# A nanobody against the helix and strand surface of a HIRAN protein

The surface this nanobody covers on its target, a HIRAN protein from Prolixibacteraceae, has three parts: a strand that offers backbone hydrogen bonds, a helix that mixes basic and hydrophobic side chains, and a C-terminal strand that runs into a loop.

Target sequence, possibly one domain of the protein: MNRFDFIKRIFLSGAAALVAKHAGAGVPERTTEIYLNSPYIAGFKYYNGSELEKHLKKNDELTLQRQPENPHDYFAVEVFRKNQKLGYLPRTDNKIVARMMDQGVKVKARIRSIDPEAQPFKRVKIRVYSEIKTGKM

Starting nanobody (VHH): DVQLVESGGGLVQPGGSLRLSCAASESISRYNLMAWYRQGPGEQRELVAVIWSDGTAEYADSVKGRFTISRDNAKNMVYLLMSNLRPEDTAVYYCNRYSGEPWGQGTQVTVSS

Here is the predicted structure of the unmutated complex.
């Protein structure tokens, strides 16, 4: 299963150029993901509302940013899609991630599911993971 | 480079217990964290438990209340006590510090009814 290396379509023309680019430029080849947890994004309603929700989809890559200066939560971790803040990791699920990030662990996230019918605090679920090198060297 | 040797795995019935050991070739007190990971057949490797340099421990939700991580800095050992084992705990178990490299061989745990 090398789905991480060859995204999407089997077709080898046009948009399938990414699939046809075996070992293509810009494709990360040498990391393994270590699963950490799957929280909901907290504060989603307050940071970019329904407009961003239309553009969110499963497997969108997210970035995490430590905010130790947060006056309400020393373990705060912000969640972004590209340059747009979506909210935070919930306080109930952020300490291990925050502490790992403070130790230099590279931690990322990806949208796992979106339920537009759910309350905002249960609308976007993400998968949080760390990336580590897989080379035997 | 540190060498890590995991041991203590085996075949066990559901509800059983095992104690895994991780021997490190250098002082583990220099690492801010040590952890146990596991990887089941065809599965992504996942974090199981972490023990921080201040002695606090944290666990994946799937193992909370059943597993206990500990460390003995004097012996350069990390342990995982596993209780009330379930078939879904079947995996190769690895210990490591954050960086991931080098990995040990791991120790196989098989929970079979």
């Amino acid at each position: 299963m090398n789905r991480f290396d060859f995204i999407k379509r089997i077709f080898l023309s046009g948009a399938a150029a990414l699939v046809a680019k075996h070992a293509g430029a810009g494709v990360p080849e040498r990391t393994t993901e270590i699963y950490l947890n799957s929280p909901y994004i907290a504060g989603f309603k307050y940071y970019n509302g329904s407009e961003l929700e239309k553009h969110l989809k499963k497997n969108d890559e997210l970035t995490l940013q430590r905010q130790p200066e947060n006056p309400h939560d020393y373990f705060a971790v912000e969640v972004f899609r590209k340059n747009q803040k979506l909210g935070y990791l919930p306080r109930t699920d952020n300490k291990i991630v925050a502490r790992m990030m403070d130790q230099g662990v590279k931690v990322k996230a990806r949208i796992r599911s979106i339920d537009p019918e759910a309350q905002p605090f249960k609308r976007v679920k993400i998968r949080v993971y760390s990336e580590i090198k897989t080379g035997k060297m | 480079d540190v060498q890590l040797v995991e041991s203590g795995g085996g075949l066990v019935q559901p509800g059983g217990s095992l104690r895994l050991s991780c021997a490190a070739s250098e002082s583990i007190s220099r690492y801010n964290l040590m952890a146990w990971y596991r990887q089941g057949p065809g599965e992504q490797r996942e974090l199981v438990a972490v023990i921080w340099s201040d002695g606090t421990a944290e666990y994946a939700d799937s193992v909370k209340g059943r597993f206990t991580i500990s460390r003995d800095n004097a012996k350069n050992m990390v342990y995982l006590l596993m209780s009330n084992l379930r078939p879904e705990d079947t995996a190769v178990y690895y210990c490591n510090r954050y960086s991931g490299e080098p990995w040990g061989q791991g120790t196989q745990v098989t929970v079979s009814s």

Every structure and outcome here reflects a computed view of the interface, not a laboratory measurement. Numbering is sequential along each chain and follows no antibody scheme.

At the start, the binder's framework holds the target strand from Glu33 to Leu36, with binder Arg45 and Leu47 pairing backbone to backbone with target Tyr35. CDR2 lies across the helix at target Ile96, Arg99 and Met100, while CDR1 reaches its Gln103. CDR3 and the adjacent framework Trp103 cover target Val105, Ile132 and Lys133. Each mutant is made from the baseline, the best design so far, and compared with it.

## CDR loops around the helix and the C-terminal strand

Against the starting baseline, N32I with E101Q likely loses on binding by a wide margin. In CDR1, Asn32 hydrogen-bonds to target Gln103, and in CDR3, Glu101 rests against target Lys133. Isoleucine cannot make that side-chain bond, and glutamine removes a negative charge beside a lysine. Either could matter, but the mutant has no reliable modelled placement, and the two effects cannot be separated.

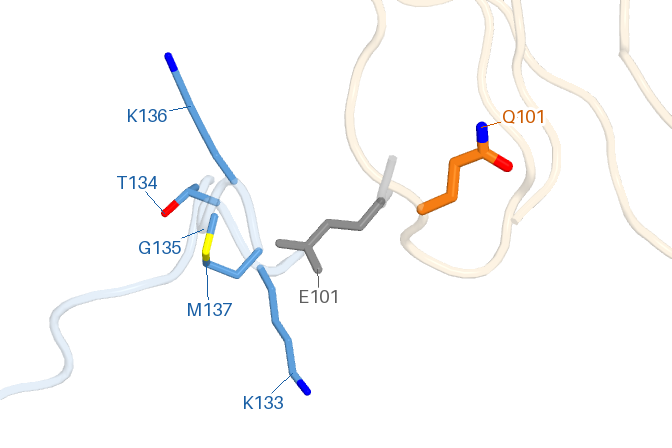
E101Q laid onto the earlier pose, with the old side chain gray, the new one orange and target Lys133 to Met137 blue. Throughout, dashed lines are the polar contacts of just the one model drawn; the description keeps to bonds found in a majority of the models.

With E58Y in CDR2, the binder is predicted to bind more weakly than the baseline. Glu58 lies against target Ile96, on a helix that also carries Lys95 and Arg99. The tyrosine mutant cannot be placed with confidence, so it is only an inference that a bulky, neutral ring suits this basic patch less than a carboxylate does.

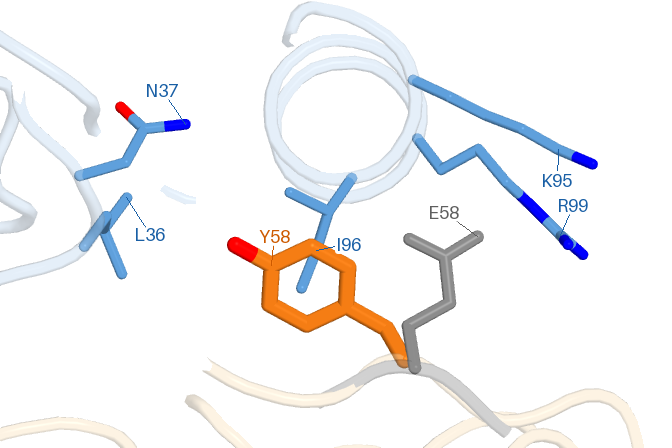
E58Y laid onto the earlier pose, near target Leu36, Asn37, Lys95, Ile96 and Arg99.

A pair of mutations in CDR2 and CDR3, T56S and Y98N, is predicted to strengthen binding. Ser56 drops a methyl group but keeps the hydroxyl and the hydrogen bond to target Arg99. Tyr98 sits against target Val105, whereas the smaller Asn98 only grazes target Gln103, Val105 and Ile132. The ring is apparently dispensable, though the contacts do not explain the gain or say which mutation supplies it. Both enter the baseline.

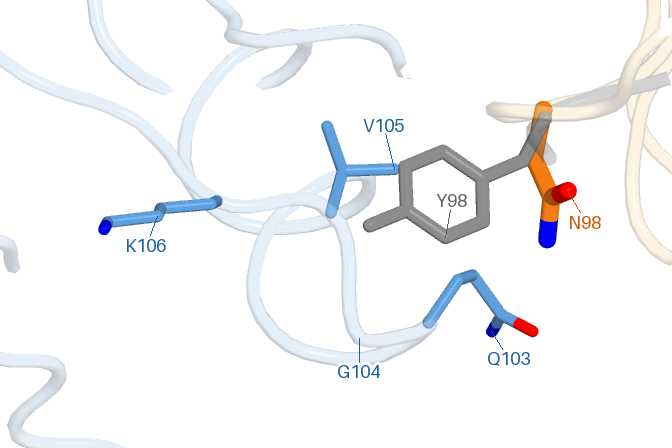
Y98N beside target Gln103, Gly104, Val105 and Lys106.

Predicted affinity following W52D and E101I falls far below that of the new baseline. Trp52 in CDR2 covers target Arg99 and Met100, while binder Glu101 now lies along target Lys133 to Gly135 and hydrogen-bonds to the Gly135 backbone. Aspartate could in principle pair with the arginine, but it gives up a broad aromatic surface, and an isoleucine side chain cannot hydrogen-bond. Both are plausible costs in a mutant with no dependable pose.

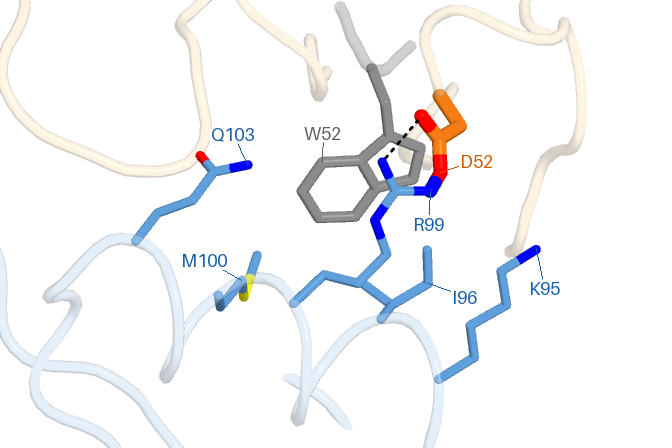
W52D facing target Lys95, Ile96, Arg99, Met100 and Gln103.

Against the baseline, D54Q with Y59F, both in CDR2, likely loses heavily on binding. The salt bridge from Asp54 to target Arg99 becomes a neutral hydrogen bond, and Phe59 lacks even the glancing contact that Tyr59 makes with target Ile96. Binder Leu47 and Trp52 also come away from target Met100, although binder Gln44 gains a hydrogen bond to target Glu33. The lost charge pair is a reasonable suspect, but it is not tested alone.

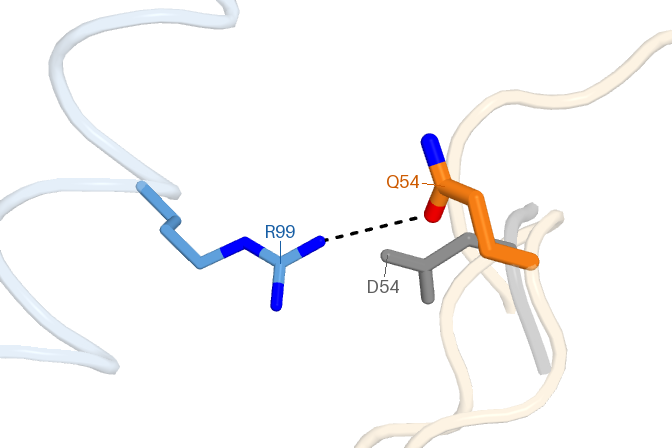
D54Q beside target Arg99, with the old binder laid onto the new pose.

## CDR3 at the end of the helix

With S99R in CDR3, the binder is expected to bind more strongly than the baseline. Ser99 merely brushes target Ile132 and Lys133, whereas the long arginine reaches the backbone of target Gln103 and hydrogen-bonds to it. Elsewhere, binder Leu33 settles against target Gln103, binder Asn98 meets target Ile132, and binder Trp103 bonds to target Thr32, while binder Glu101 leaves target Thr134. The added reach seems to help seat the neighbouring residues. S99R is carried forward.

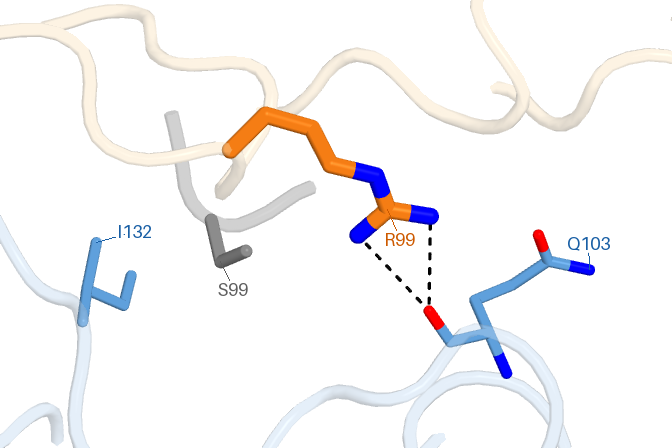
S99R in the binder, with target Gln103 and Ile132.

At the same binder position, R99M is predicted to weaken binding greatly. Methionine is long and flexible but has no side-chain donor for the backbone of target Gln103, and it only skims target Gly104 and Ile132. The binder shifts, its Tyr37 and Asn98 lose target Ile132, and its Glu58 loses a salt bridge to target Arg99. Length alone appears insufficient here.

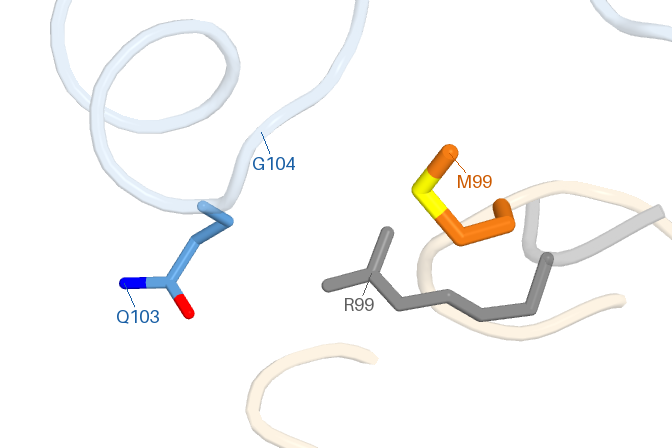
R99M in the binder, with target Gln103 and Gly104.

## The helix's basic patch and the CDR3 edge

Following E58M and N98E, computed affinity drops sharply relative to the baseline. Binder Glu58 now lies against target Lys95 and Ile96 and forms salt bridges with target Lys95 and Arg99. Methionine preserves the packing without the charge pairing. In CDR3, Glu98 gives up Asn98's contact with target Ile132 and hardly reaches target Gln103 and Val105. The hydrogen bonds from binder Arg99 and Trp103 also disappear, as does binder Leu47's contact with target Met100, so the damage may come from either loop.

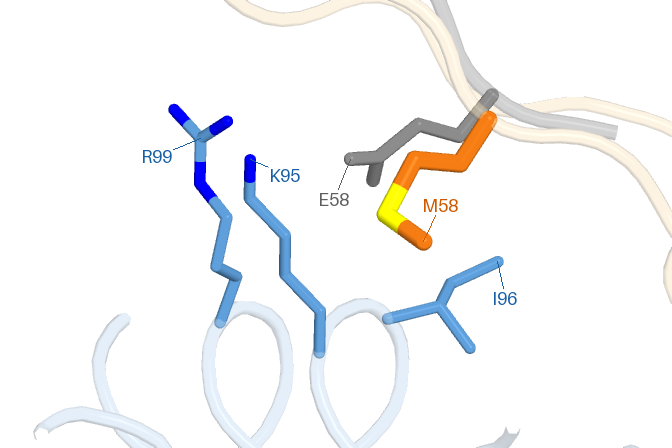
E58M with target Lys95, Ile96 and Arg99.

Against the baseline, E58T alone likely loses a great deal of binding. Threonine is short, branched and uncharged, so it cannot reproduce glutamate's salt bridges to target Lys95 and Arg99. No trustworthy pose emerges, but this single mutation shows that a change at binder position 58 is enough for a large predicted loss.

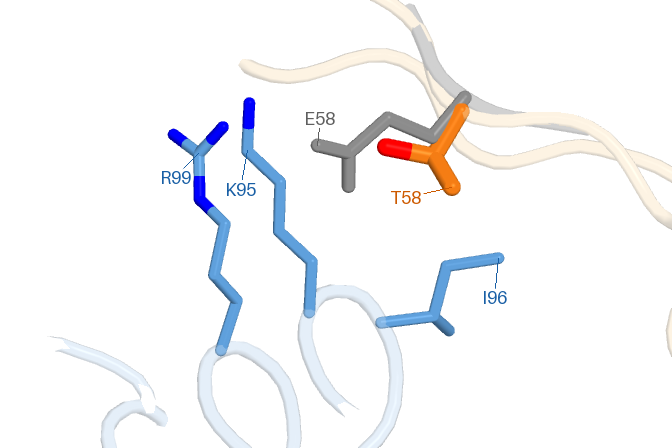
E58T laid onto the earlier pose, with target Lys95, Ile96 and Arg99.

With G100Y in CDR3, the binder is modelled as binding far more weakly than the baseline. Gly100 makes only light contact with target Lys133, Thr134 and Gly135, and the mutant's placement is uncertain. A ring may not fit so near the target's C-terminal segment, or the loop may need backbone angles that glycine adopts most easily.

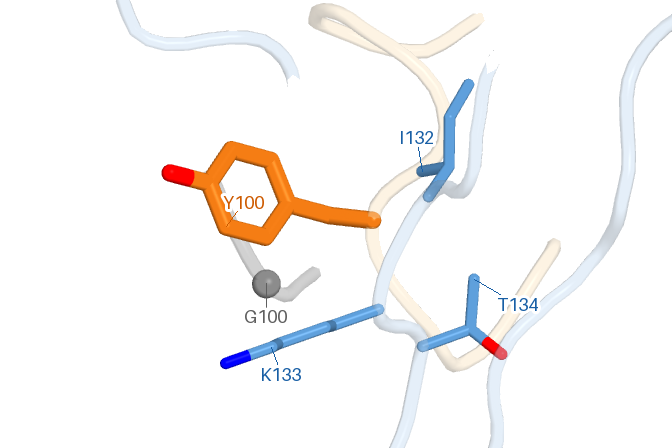
G100Y laid onto the earlier pose, with target Ile132, Lys133 and Thr134.

Spanning CDR2 and CDR3, E58Q with P102N is expected to weaken binding severely. Glutamine has nearly the shape of Glu58 but no charge to offer target Lys95 and Arg99. Binder Pro102 scarcely meets target Thr134, though its ring may stiffen CDR3. The mutant has no convincing pose, and neither mutation can be singled out.

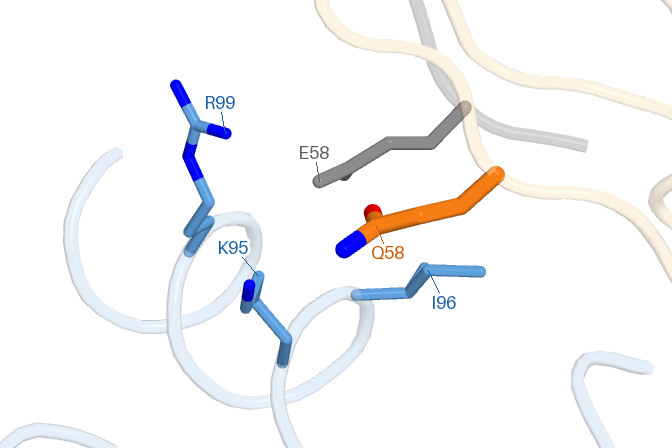
E58Q with target Lys95, Ile96 and Arg99.

Predicted affinity following R99Y in the binder decreases steeply from the baseline. Tyrosine loses the bond to the backbone of target Gln103 and only grazes target Ile132. Binder Leu33 parts from target Gln103, and binder Trp103 from target Thr32. Since serine and tyrosine can both donate hydrogen bonds, arginine's advantage over them and methionine probably lies in its combination of reach, donor geometry and charge.

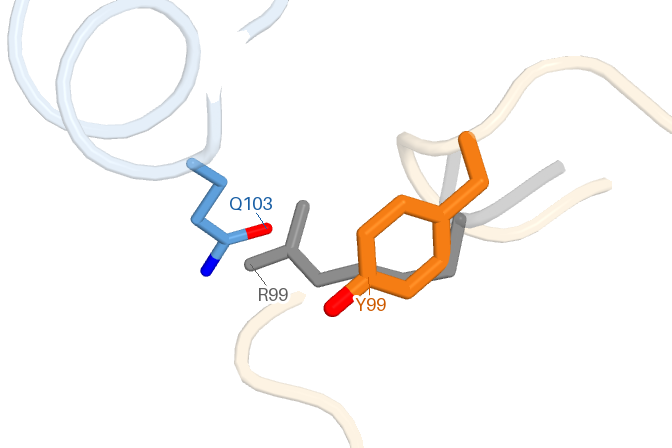
R99Y beside target Gln103, with the old binder laid onto the new pose.

Against the baseline, the adjacent CDR2 mutations E58S and Y59R likely lose on binding by a large margin. Serine lacks the length and charge that let Glu58 pair with target Lys95 and Arg99. Arg59 replaces a tyrosine in faint contact with target Ile96 and brings positive charge toward an already basic helix. An electrostatic mismatch is plausible, but the pose is too uncertain to confirm it.

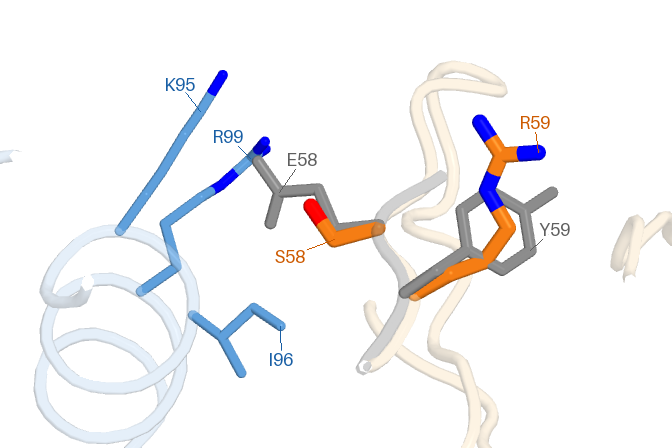
E58S and Y59R laid onto the earlier pose, with target Lys95, Ile96 and Arg99.

## CDR1 and CDR2 over the helix face

With Y31F and W52F, the binder is predicted to bind more strongly than the baseline. Position 31 in CDR1 has no persistent target contact with either ring. In CDR2, Phe52 keeps the tryptophan's contacts with target Arg99 and Gln103 but lets go of Met100, and binder Glu58 gains packing against target Arg99. A smaller ring may let CDR2 close around that arginine, although an indirect contribution from Phe31 remains possible. Both mutations join the baseline.

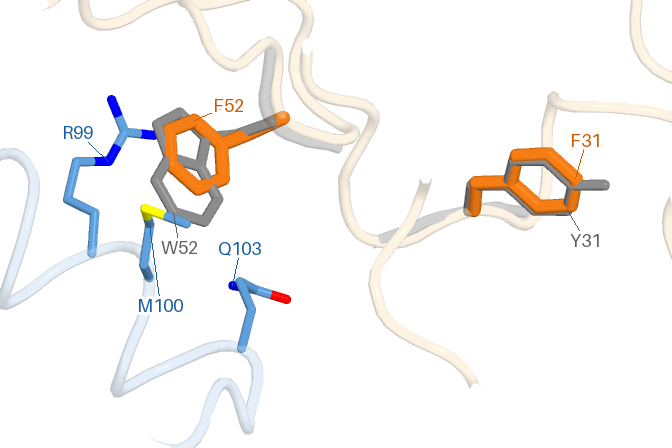
W52F and Y31F with target Arg99, Met100 and Gln103, the old binder laid onto the new pose.

Within CDR1, S29F together with L33F is computed to weaken binding. Position 29 has no stable target contact before or after. Phe33 extends Leu33's contact with target Gln103 to Met100 and Val105, but packing is lost between binder Glu58 and target Arg99, and between binder Asn98 and target Ile132. More contact at one position need not improve the whole interface.

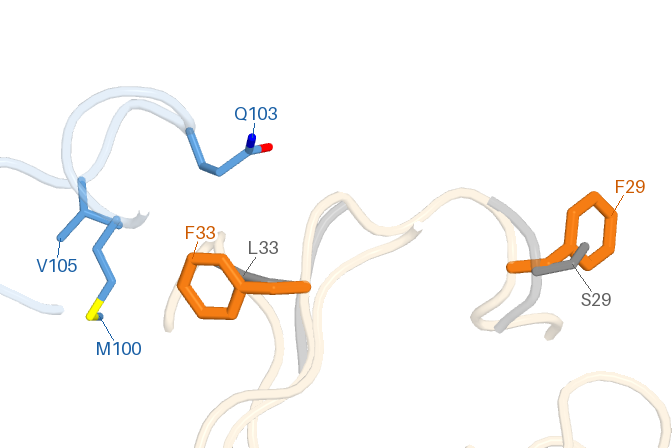
L33F and S29F with target Met100, Gln103 and Val105, the old binder laid onto the new pose.

Following S29F alone, modelled affinity falls far below the baseline. Neither side chain engages the target steadily, yet the binder moves. Its Gly100 loses a backbone hydrogen bond to target Gly135 and its Trp103 leaves target Thr32, while its Glu101 gains a backbone bond to target Lys133 and contact with Gly135. The effect is presumably indirect, perhaps through the shape of CDR1. Because the double mutant fares less badly, L33F may soften the cost of Phe29.

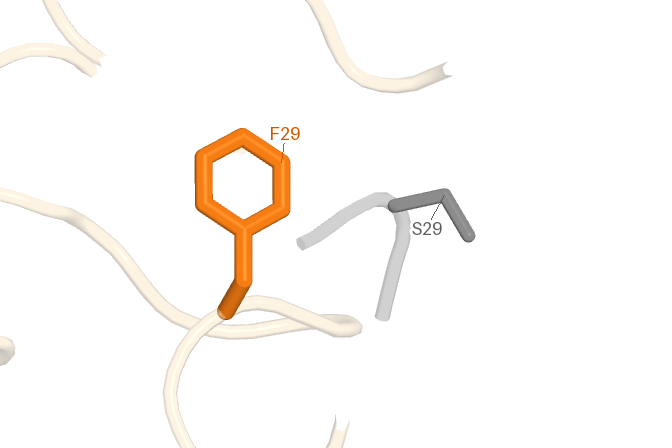
S29F with the old binder laid onto the new pose and no target residue close enough to draw.

Against the baseline, N32Q with E58Q likely loses heavily on binding. Asn32 rests on target Gln103, which the longer Gln32 only brushes. Gln58 still lies against target Lys95 and Ile96, but the salt bridges and the packing against target Arg99 are gone, and a new contact between binder Gln44 and target Glu33 does not compensate. The result fits a need for charge at position 58, though N32Q may share the blame.

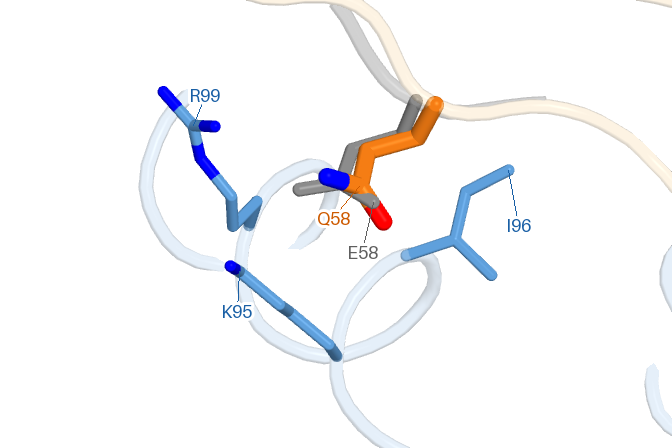
E58Q facing target Lys95, Ile96 and Arg99.

## The whole interface

The best design carries Y31F, W52F, T56S, Y98N and S99R. It is predicted to bind far better than the starting nanobody, and its interface is modelled with confidence.

Its sequence: DVQLVESGGGLVQPGGSLRLSCAASESISRFNLMAWYRQGPGEQRELVAVIFSDGSAEYADSVKGRFTISRDNAKNMVYLLMSNLRPEDTAVYYCNRNRGEPWGQGTQVTVSS

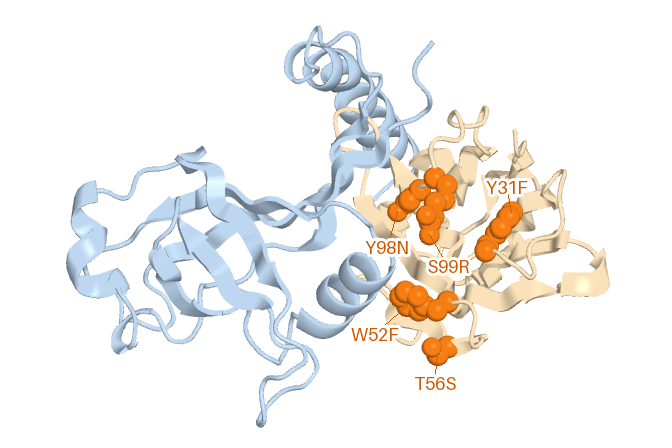
The final complex, with the target pale blue, the binder pale orange and the side chains that differ from the start as orange spheres.

At the target helix, the predictions favor an acidic CDR2 around an aromatic residue. Target Arg99 pairs with binder Asp54 and Glu58, hydrogen-bonds to Ser56 and lies against Phe52. Glutamate at binder position 58, which also pairs with target Lys95, has the most support: tyrosine and threonine lose alone, and methionine, glutamine and serine lose in combination. The preferences at positions 52, 54 and 56 rest on double mutants.

In CDR3, the predictions favor arginine at 99 and glycine at 100, and they accommodate asparagine at 98. Binder Gly100 bonds backbone to backbone with target Gly135. The bond from binder Arg99 to target Gln103 is not among the final design's contacts, so it may be only part of that residue's value.

The binder's framework carries the strand contacts through Tyr37, Gln44 to Leu47, and Trp103, supplying backbone pairing, hydrogen bonds and hydrophobic packing. None of these is tested by mutation, nor is binder Asp61, which sits near the like-charged target Asp93.

Overall, the predictions favor keeping negative charge and an aromatic ring against the basic helix, with arginine followed by glycine in CDR3. They argue against neutralizing the CDR2 acids, replacing binder Arg99 with a neutral side chain, or putting bulky rings at binder positions 29 and 100.